The target is the putative lactose-specific phosphotransferase enzyme IIA component from Amygdalobacter.

Target sequence: MDDLELIFCQIIAQAGTAKSNYIEAMRCAREADFAKAESLINEANPAFMKAHEAHRELLVKEADGEKIPFSLLLMHAEDQLNSAEIFKTISEETLATMCTLLAKK

Starting nanobody, numbered sequentially along the chain: DVQLVESGGGLVQPGGSLRLSCAASESTVEKLLVAWYRQGPGEQRELVAVILPSGTLVYADSVKGRFTISRDNAKNMVYLLMSNLRPEDTAVYYCNRLNATPWGQGTQVTVSS

This is the structural model for those sequences.
């Protein structure tokens, strides 16, 4: 396994973990288990950060003159990272919406 | 085992201001969904404001524009700054994790001439 493919796989794995936890947090919030939702977001955020850090390594390599070749694995890594960021935002907005409805009585 | 303890209540005139404090132990407030609730005489406890781990703020319509929830991560504190207070804001105020039990003692806020 070359070093670039390892980085792509790290992005995919960490983004996947973050995404799964953000989705499950929303499911727990639907059941009014906000303590569990809170815990899942706290697990998701570090995984999301690790995915971003691995992605930053690619940006540093490119800035240093290394050619990052196109591959479907790279495209998958980029798509999974963006997907995890979308679900991070959606989970935050979902919790805010639920809190807003709770505050309206 | 997370514990949140509220303080800072008192007697204030209509139109006045008061800042309530919520001190956390055993966990960092940055990671918590922290909510302020209040219970007026003969009323059910109602949600007043929430701060989410993301920093998103939520307010009940009755207090929007007058109350401000905030978080100081360095001091591990959450605050409720109440401005332009009205007699209707008279209540025992509680801070807790959203939808959690048990409740603390609360801190009394009385708005009266």
């Amino acid at each position: 396994m070359d070093d670039l493919e390892l980085i792509f796989c790290q992005i995919i794995a960490q983004a996947g973990t973050a995404k799964s936890n953000y989705i499950e947090a929303m499911r727990c919030a639907r059941e009014a288990d906000f303590a569990k939702a809170e815990s899942l977001i706290n697990e998701a955020n570090p995984a999301f950060m690790k995915a971003h850090e691995a992605h930053r390594e690619l940006l540093v390599k490119e800035a240093d003159g290394e050619k990052i070749p196109f591959s479907l694995l790279l495209m998958h890594a980029e798509d999974q990272l963006n997907s995890a960021e979308i679900f991070k935002t959606i989970s935050e907005e979902t919790l805010a919406t639920m809190c807003t409805l709770l505050a309206k009585k | 085992d997370v514990q949140l303890v509220e303080s800072g209540g008192g007697l204030v005139q209509p139109g006045g201001s008061l800042r309530l404090s919520c001190a956390a132990s055993e966990s960092t407030v940055e990671k918590l969904l922290v909510a302020w609730y209040r219970q007026g005489p003969g009323e059910q406890r109602e949600l007043v404001a929430v701060i989410l781990p993301s920093g998103t703020l939520v307010y009940a319509d009755s207090v929007k524009g007058r109350f401000t929830i905030s978080r100081d991560n360095a001091k591990n504190m959450v605050y409720l700054l109440m401005s332009n207070l009205r007699p209707e804001d008279t209540a025992v105020y509680y801070c807790n994790r959203l939808n959690a039990t048990p409740w603390g003692q609360g801190t009394q806020v009385t708005v009266s001439s």

All structures and outcomes here are computed predictions, not measurements, and real binding may differ.

## Trial 1: P53I

P53, in the binder's CDR2 loop, has no steady contact with the target. Is P53I predicted to strengthen or weaken binding?

It is predicted to strengthen it greatly, and this variant becomes the parent sequence for further mutations. I53 rests against target E38 and I41, so its branched hydrocarbon probably covers surface that proline leaves bare.

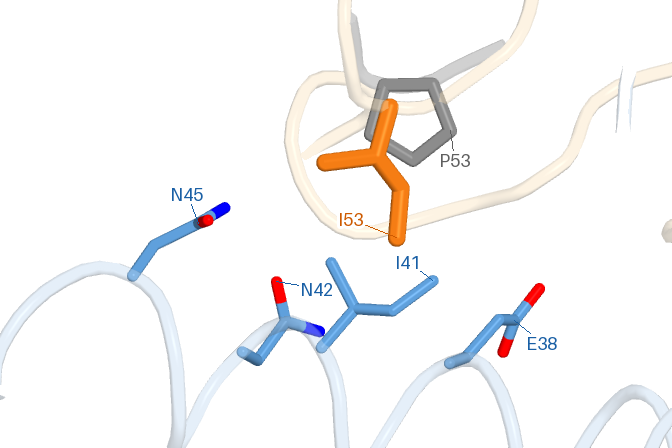
P53I near target E38, I41, N42 and N45, with the old side chain gray, the new one orange and target residues blue. In every panel, a dashed line is a polar contact in that particular model; the discussion ignores those that don't recur across predictions.

## Trial 2: S54A

Next along CDR2, S54 lies against target E92. Is S54A expected to increase affinity?

No, little change is expected, and the parent sequence stays. Alanine keeps the contact, and the backbones of binder A54 and G55 gain hydrogen bonds to E92. The serine hydroxyl appears dispensable.

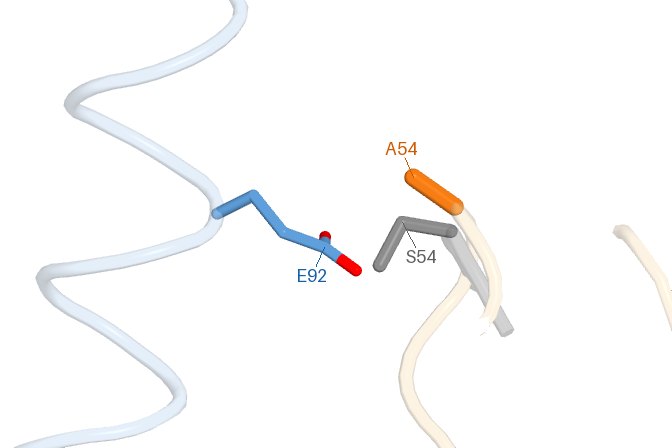
S54A beside target E92.

## Trial 3: V34L

The binder's V34, in CDR1, makes no lasting target contact. Does V34L improve predicted binding?

No, it is neither better nor worse, so valine stays. Leucine does not reach the target either, which may explain the result despite contacts gained elsewhere.

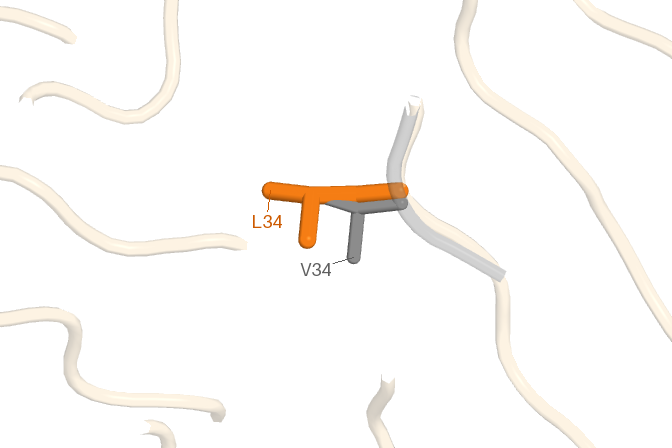
V34L, with no target residue close enough to draw.

## Trial 4: L32Y

L32 in CDR1 only grazes target E38. Would L32Y make a stronger or a weaker candidate?

Neither, the prediction suggests, and the mutation is set aside. Tyrosine meets E38 more fully and binder L98 reaches target L102, but added contact does not always bring an advantage.

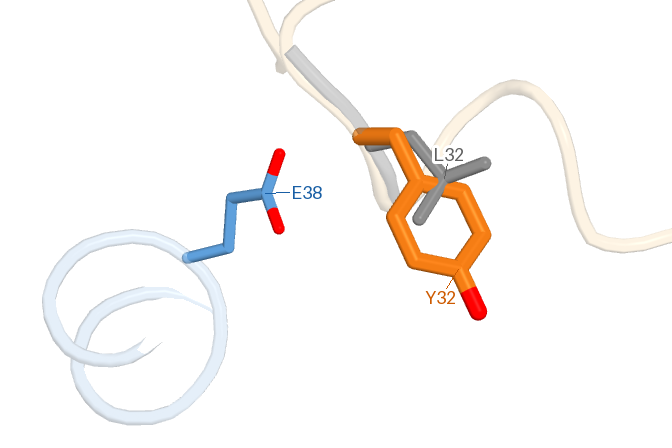
L32Y beside target E38.

## Trial 5: K31R

K31 in CDR1 leans on target N42 and hydrogen-bonds to it through the backbone. Could K31R cost the binder some grip?

No, the predicted grip stays as before, and so does the parent sequence. Arginine preserves both interactions, as suits an exchange of two long, positive side chains.

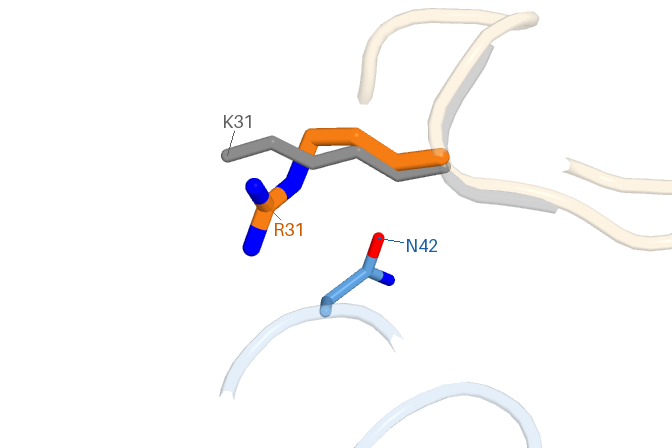
K31R beside target N42.

## Trial 6: L52F+I53M+Y59D

In CDR2, L52 touches target L95 and A96, I53 touches target E38 and I41, and Y59 brushes target A103. Would you expect L52F+I53M+Y59D to help the binder engage?

No, it is predicted to hinder engagement severely and is dropped. No reliable binding arrangement emerges. Phenylalanine may crowd the target helix, or aspartate may remove useful aromatic support, but these effects cannot be separated.

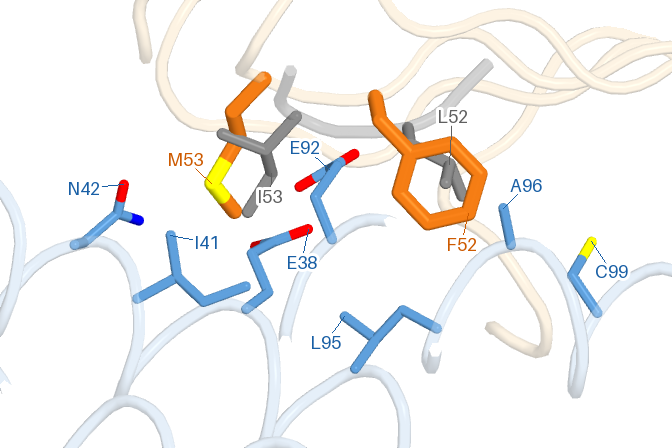
L52F and I53M among target E38, I41, L95 and A96.

## Trial 7: L33D

L33 in CDR1 sits against target F34 and E38, with a backbone hydrogen bond to the latter. Is L33D predicted to strengthen or weaken binding?

It is predicted to weaken it sharply, so leucine stays. The binder docks differently, and D33 has no steady target contact. Aspartate probably both sacrifices nonpolar contact with F34 and repels E38.

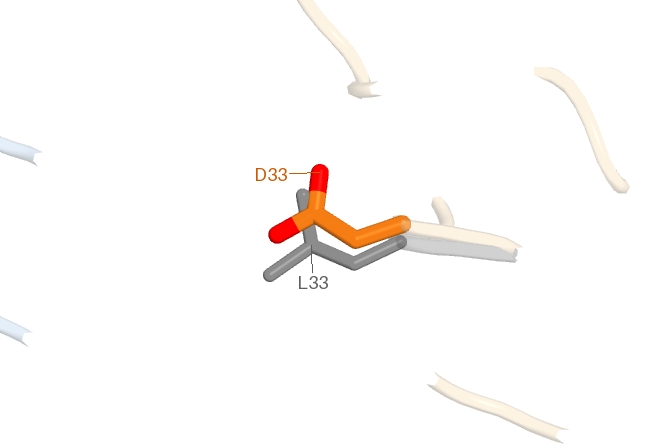
L33D with the two binders superimposed and no target residue close enough to draw.

## Trial 8: K31T+L52Y+Y59L

Binder K31 bonds to target N42, L52 meets target L95 and A96, and Y59 skims target A103. Is K31T+L52Y+Y59L expected to increase affinity?

No, a large decrease is expected, and the set is discarded. The binder cannot be placed with confidence. As in trial 6, an aromatic ring at 52 may be too bulky, though both trials also replace Y59.

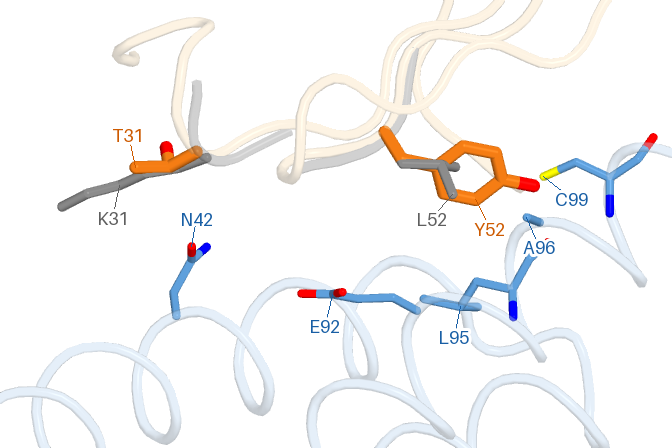
L52Y and K31T overlaid on the parent's pose, near target N42, L95 and A96.

## Trial 9: K31Y+L33K+T56F

Binder K31 contacts target N42, L33 contacts target F34 and E38, and T56 in CDR2 just reaches target A96. Does K31Y+L33K+T56F improve binding?

No, it is a large predicted regression and is not kept. Its contacts are too uncertain to read. Putting a charge at 33 is a plausible cause, given L33D, but either new aromatic could contribute.

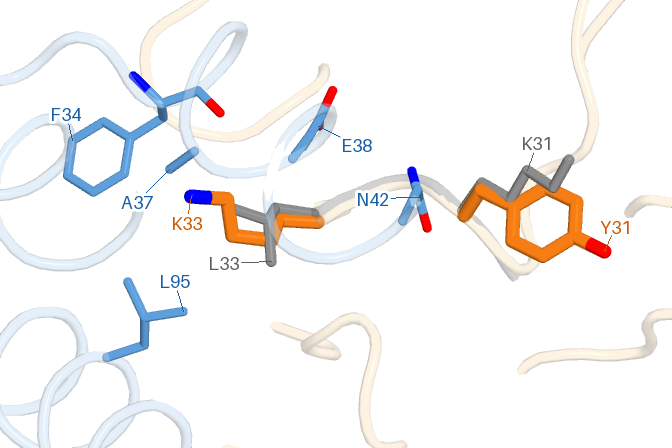
L33K and K31Y overlaid on the parent's pose, near target F34, E38 and N42.

## Trial 10: I53L+Y59F+L98K

Binder I53 lies against target E38 and I41, Y59 grazes target A103, and L98 in CDR3 meets target F34 and C99. Would I53L+Y59F+L98K be a stronger or a weaker candidate?

Much weaker, by prediction, so the parent sequence stands. The variant finds no convincing position on the target. Lysine seems poorly suited to nonpolar neighbors, although the two milder mutations are not cleared of blame.

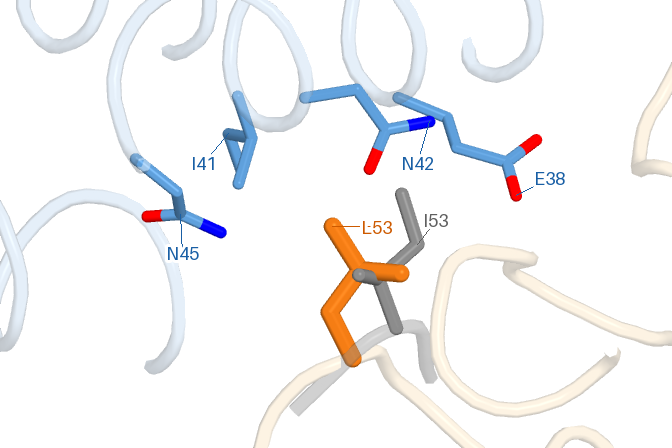
I53L near target E38, I41, N42 and N45.

## Trial 11: L32F+S54G+L98Y

Binder L32 brushes target E38, S54 touches target E92, and L98 rests on target F34 and C99. Could L32F+S54G+L98Y cost some grip?

Yes, the modelled grip loosens greatly, and none of the three is kept. With the complex uncertain, reasons are tentative: tyrosine may overfill the space at 98, or glycine may make CDR2 too flexible.

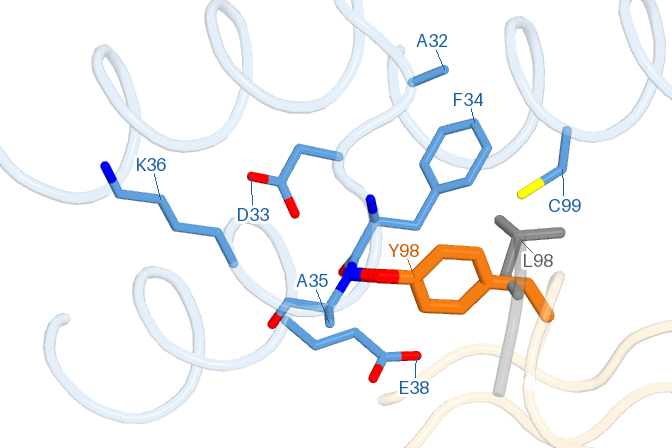
L98Y near target F34, A35, E38 and C99.

## Trial 12: R97I

R97 in CDR3 forms a salt bridge with target E38. Would you expect R97I to help engagement?

No, it is expected to hinder it badly, so arginine stays. No dependable docking remains. Isoleucine cannot pair with E38, which would probably leave that negative charge uncompensated among the binder's nonpolar side chains.

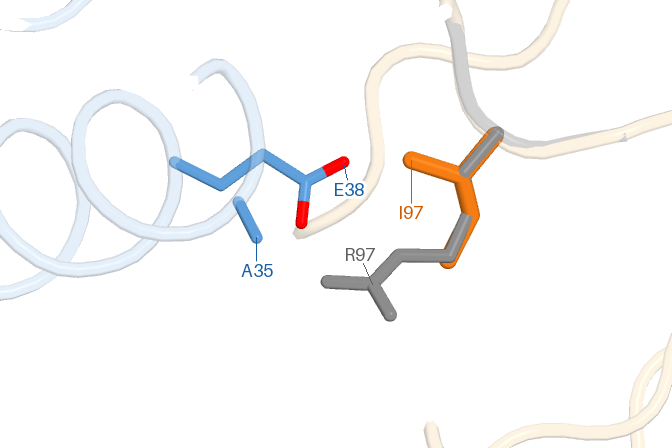
R97I overlaid on the parent's pose, near target A35 and E38.

## Trial 13: T56R

Binder T56 makes only glancing contact with target A96. Is T56R predicted to strengthen or weaken binding?

It is predicted to weaken it greatly and is rejected. Yet R56 settles against A96 and forms a salt bridge with target E93. These favorable-looking contacts do not explain the result.

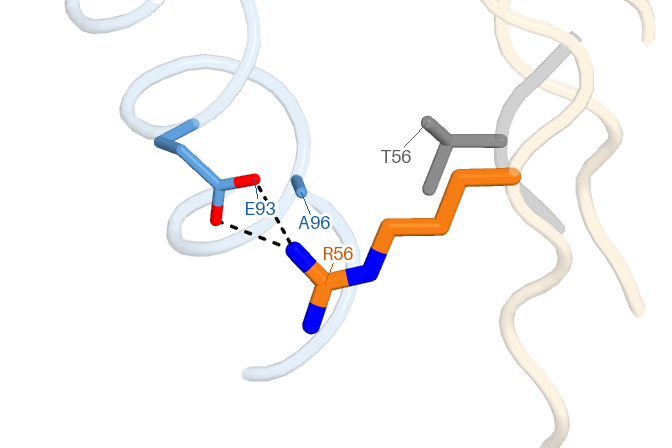
T56R beside target E93 and A96.

## Trial 14: L32Y+I53L+L98Y

Binder L32 skims target E38, I53 meets target E38 and I41, and L98 touches target F34 and C99. Is L32Y+I53L+L98Y expected to increase affinity?

No, a steep decrease is expected, and the parent sequence remains. The binder's placement is unresolved. L32Y alone is neutral, so suspicion falls on the altered branching at 53, the larger ring at 98, or both.

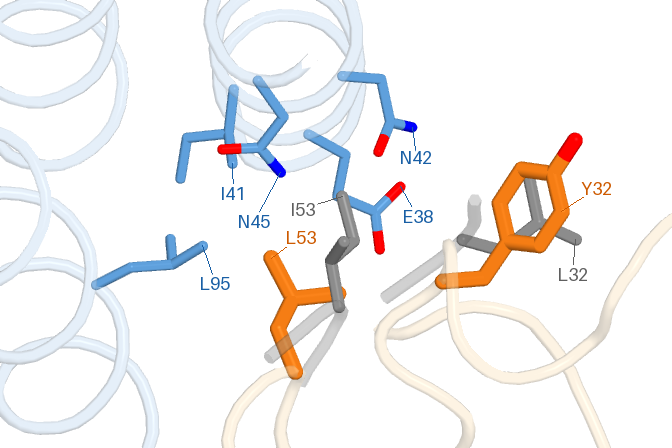
I53L and L32Y near target E38, I41 and N42.

## Trial 15: V58Y

V58 in CDR2 nestles against A96, C99 and T100 on a target helix. Does V58Y improve binding?

No, the prediction is a major regression, and tyrosine is not adopted. No trustworthy complex emerges. The ring is probably too large for a position so close to the helix.

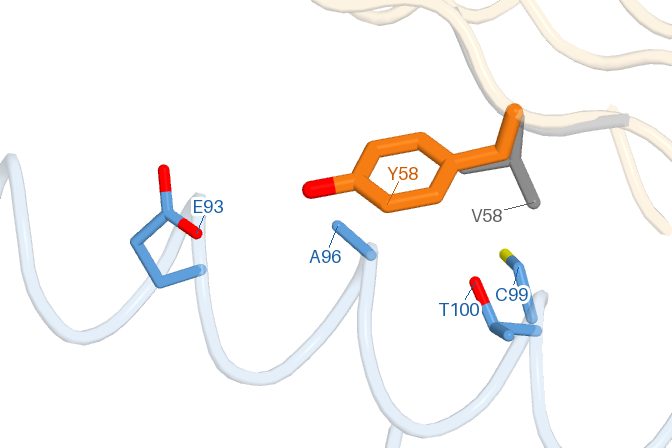
V58Y near target E93, A96, C99 and T100.

## Trial 16: K31R+V58I+N99R

Binder K31 bonds to target N42, V58 meets target A96, C99 and T100, and N99 in CDR3 touches target F34. Would K31R+V58I+N99R be a stronger or a weaker candidate?

Stronger, by prediction, and it becomes the parent sequence. All three positions keep their partners. Isoleucine may fill the space at 58 without tyrosine's bulk, and the long arginine at 99 may cover F34 better. K31R alone is neutral, which points toward the other two without singling out either.

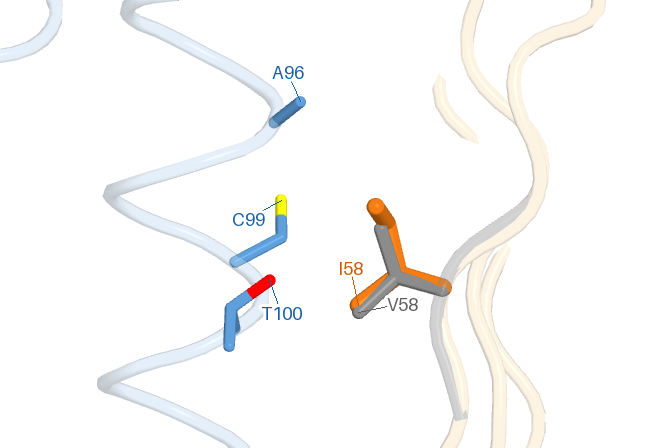
V58I beside target A96, C99 and T100.

## Trial 17: R31P

Binder R31 lies against target N42 and keeps the backbone hydrogen bond to it. Could R31P cost some grip?

Yes, the predicted grip loosens drastically, so arginine stays. The bound arrangement becomes uncertain. Unlike lysine or arginine, proline constrains the backbone and lacks an amide hydrogen, which may disturb the loop and its bond to N42.

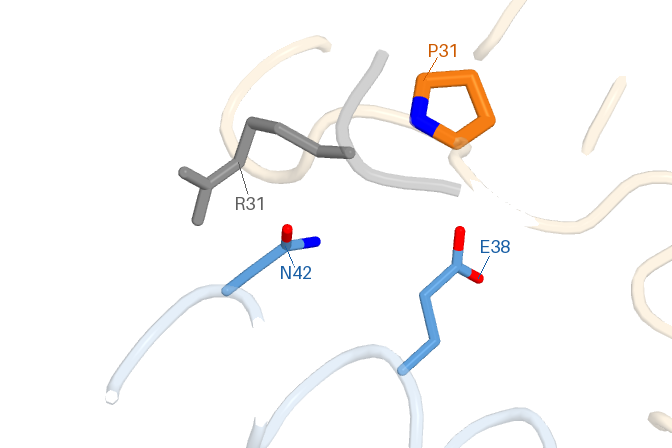
R31P near target E38 and N42.

## Trial 18: I53P+I58V+R99L

Binder I53 touches target E38 and I41, I58 touches target A96, C99 and T100, and R99 touches target F34. Would you expect I53P+I58V+R99L to help engagement?

No, it is predicted to hinder it greatly and is dropped. P53 has no steady contact, V58 loses A96, and binder L33 loses F34, although L99 still reaches that ring. Undoing the gain of trial 1 likely accounts for part of the decline.

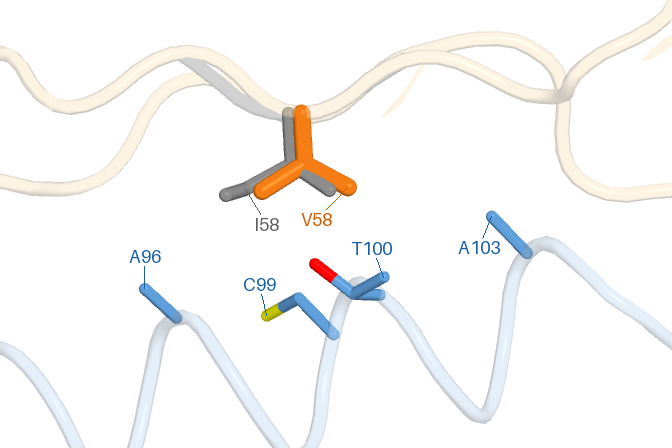
I58V near target A96, C99, T100 and A103.

## The resulting design

The best design overall comes from trial 16 and carries K31R+P53I+V58I+N99R. It is predicted to bind far better than the start, with a confidently modelled interface.

Final sequence: DVQLVESGGGLVQPGGSLRLSCAASESTVERLLVAWYRQGPGEQRELVAVILISGTLIYADSVKGRFTISRDNAKNMVYLLMSNLRPEDTAVYYCNRLRATPWGQGTQVTVSS

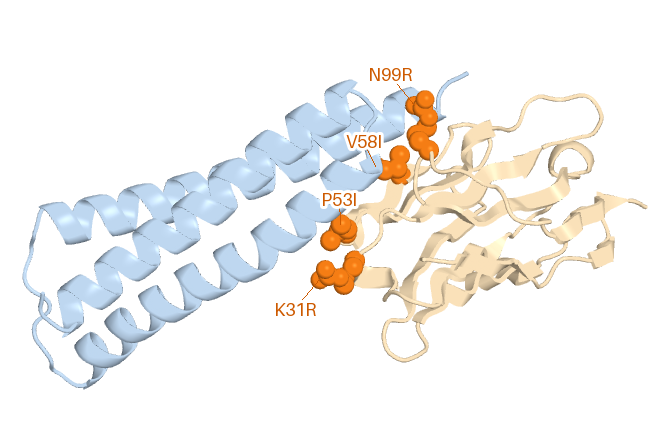
The final complex, with the target pale blue, the binder pale orange and the side chains changed by K31R+P53I+V58I+N99R as orange spheres.

The predictions favor medium-sized aliphatic side chains against this target's helices. The clearest case is binder I53 on target E38 and I41. Alongside it are L33 and L98 on target F34, L52 on target L95 and A96, and isoleucine or valine at 58 on target A96, C99 and T100.

They also favor keeping the polar anchors: binder R97 paired with target E38, and lysine or arginine at 31 with its backbone bond to target N42. In the framework, E46 and D61 form salt bridges with target K105 and K104 respectively, though no trial tests them. Binder positions 32, 34 and 54 accept the single mutations tried without benefit.

The predictions argue against proline at 31 or 53, aspartate at 33, arginine at 56, tyrosine at 58 and isoleucine at 97. Aromatic rings at 52, and lysine or tyrosine at 98, also look risky, although that evidence comes only from combined mutations.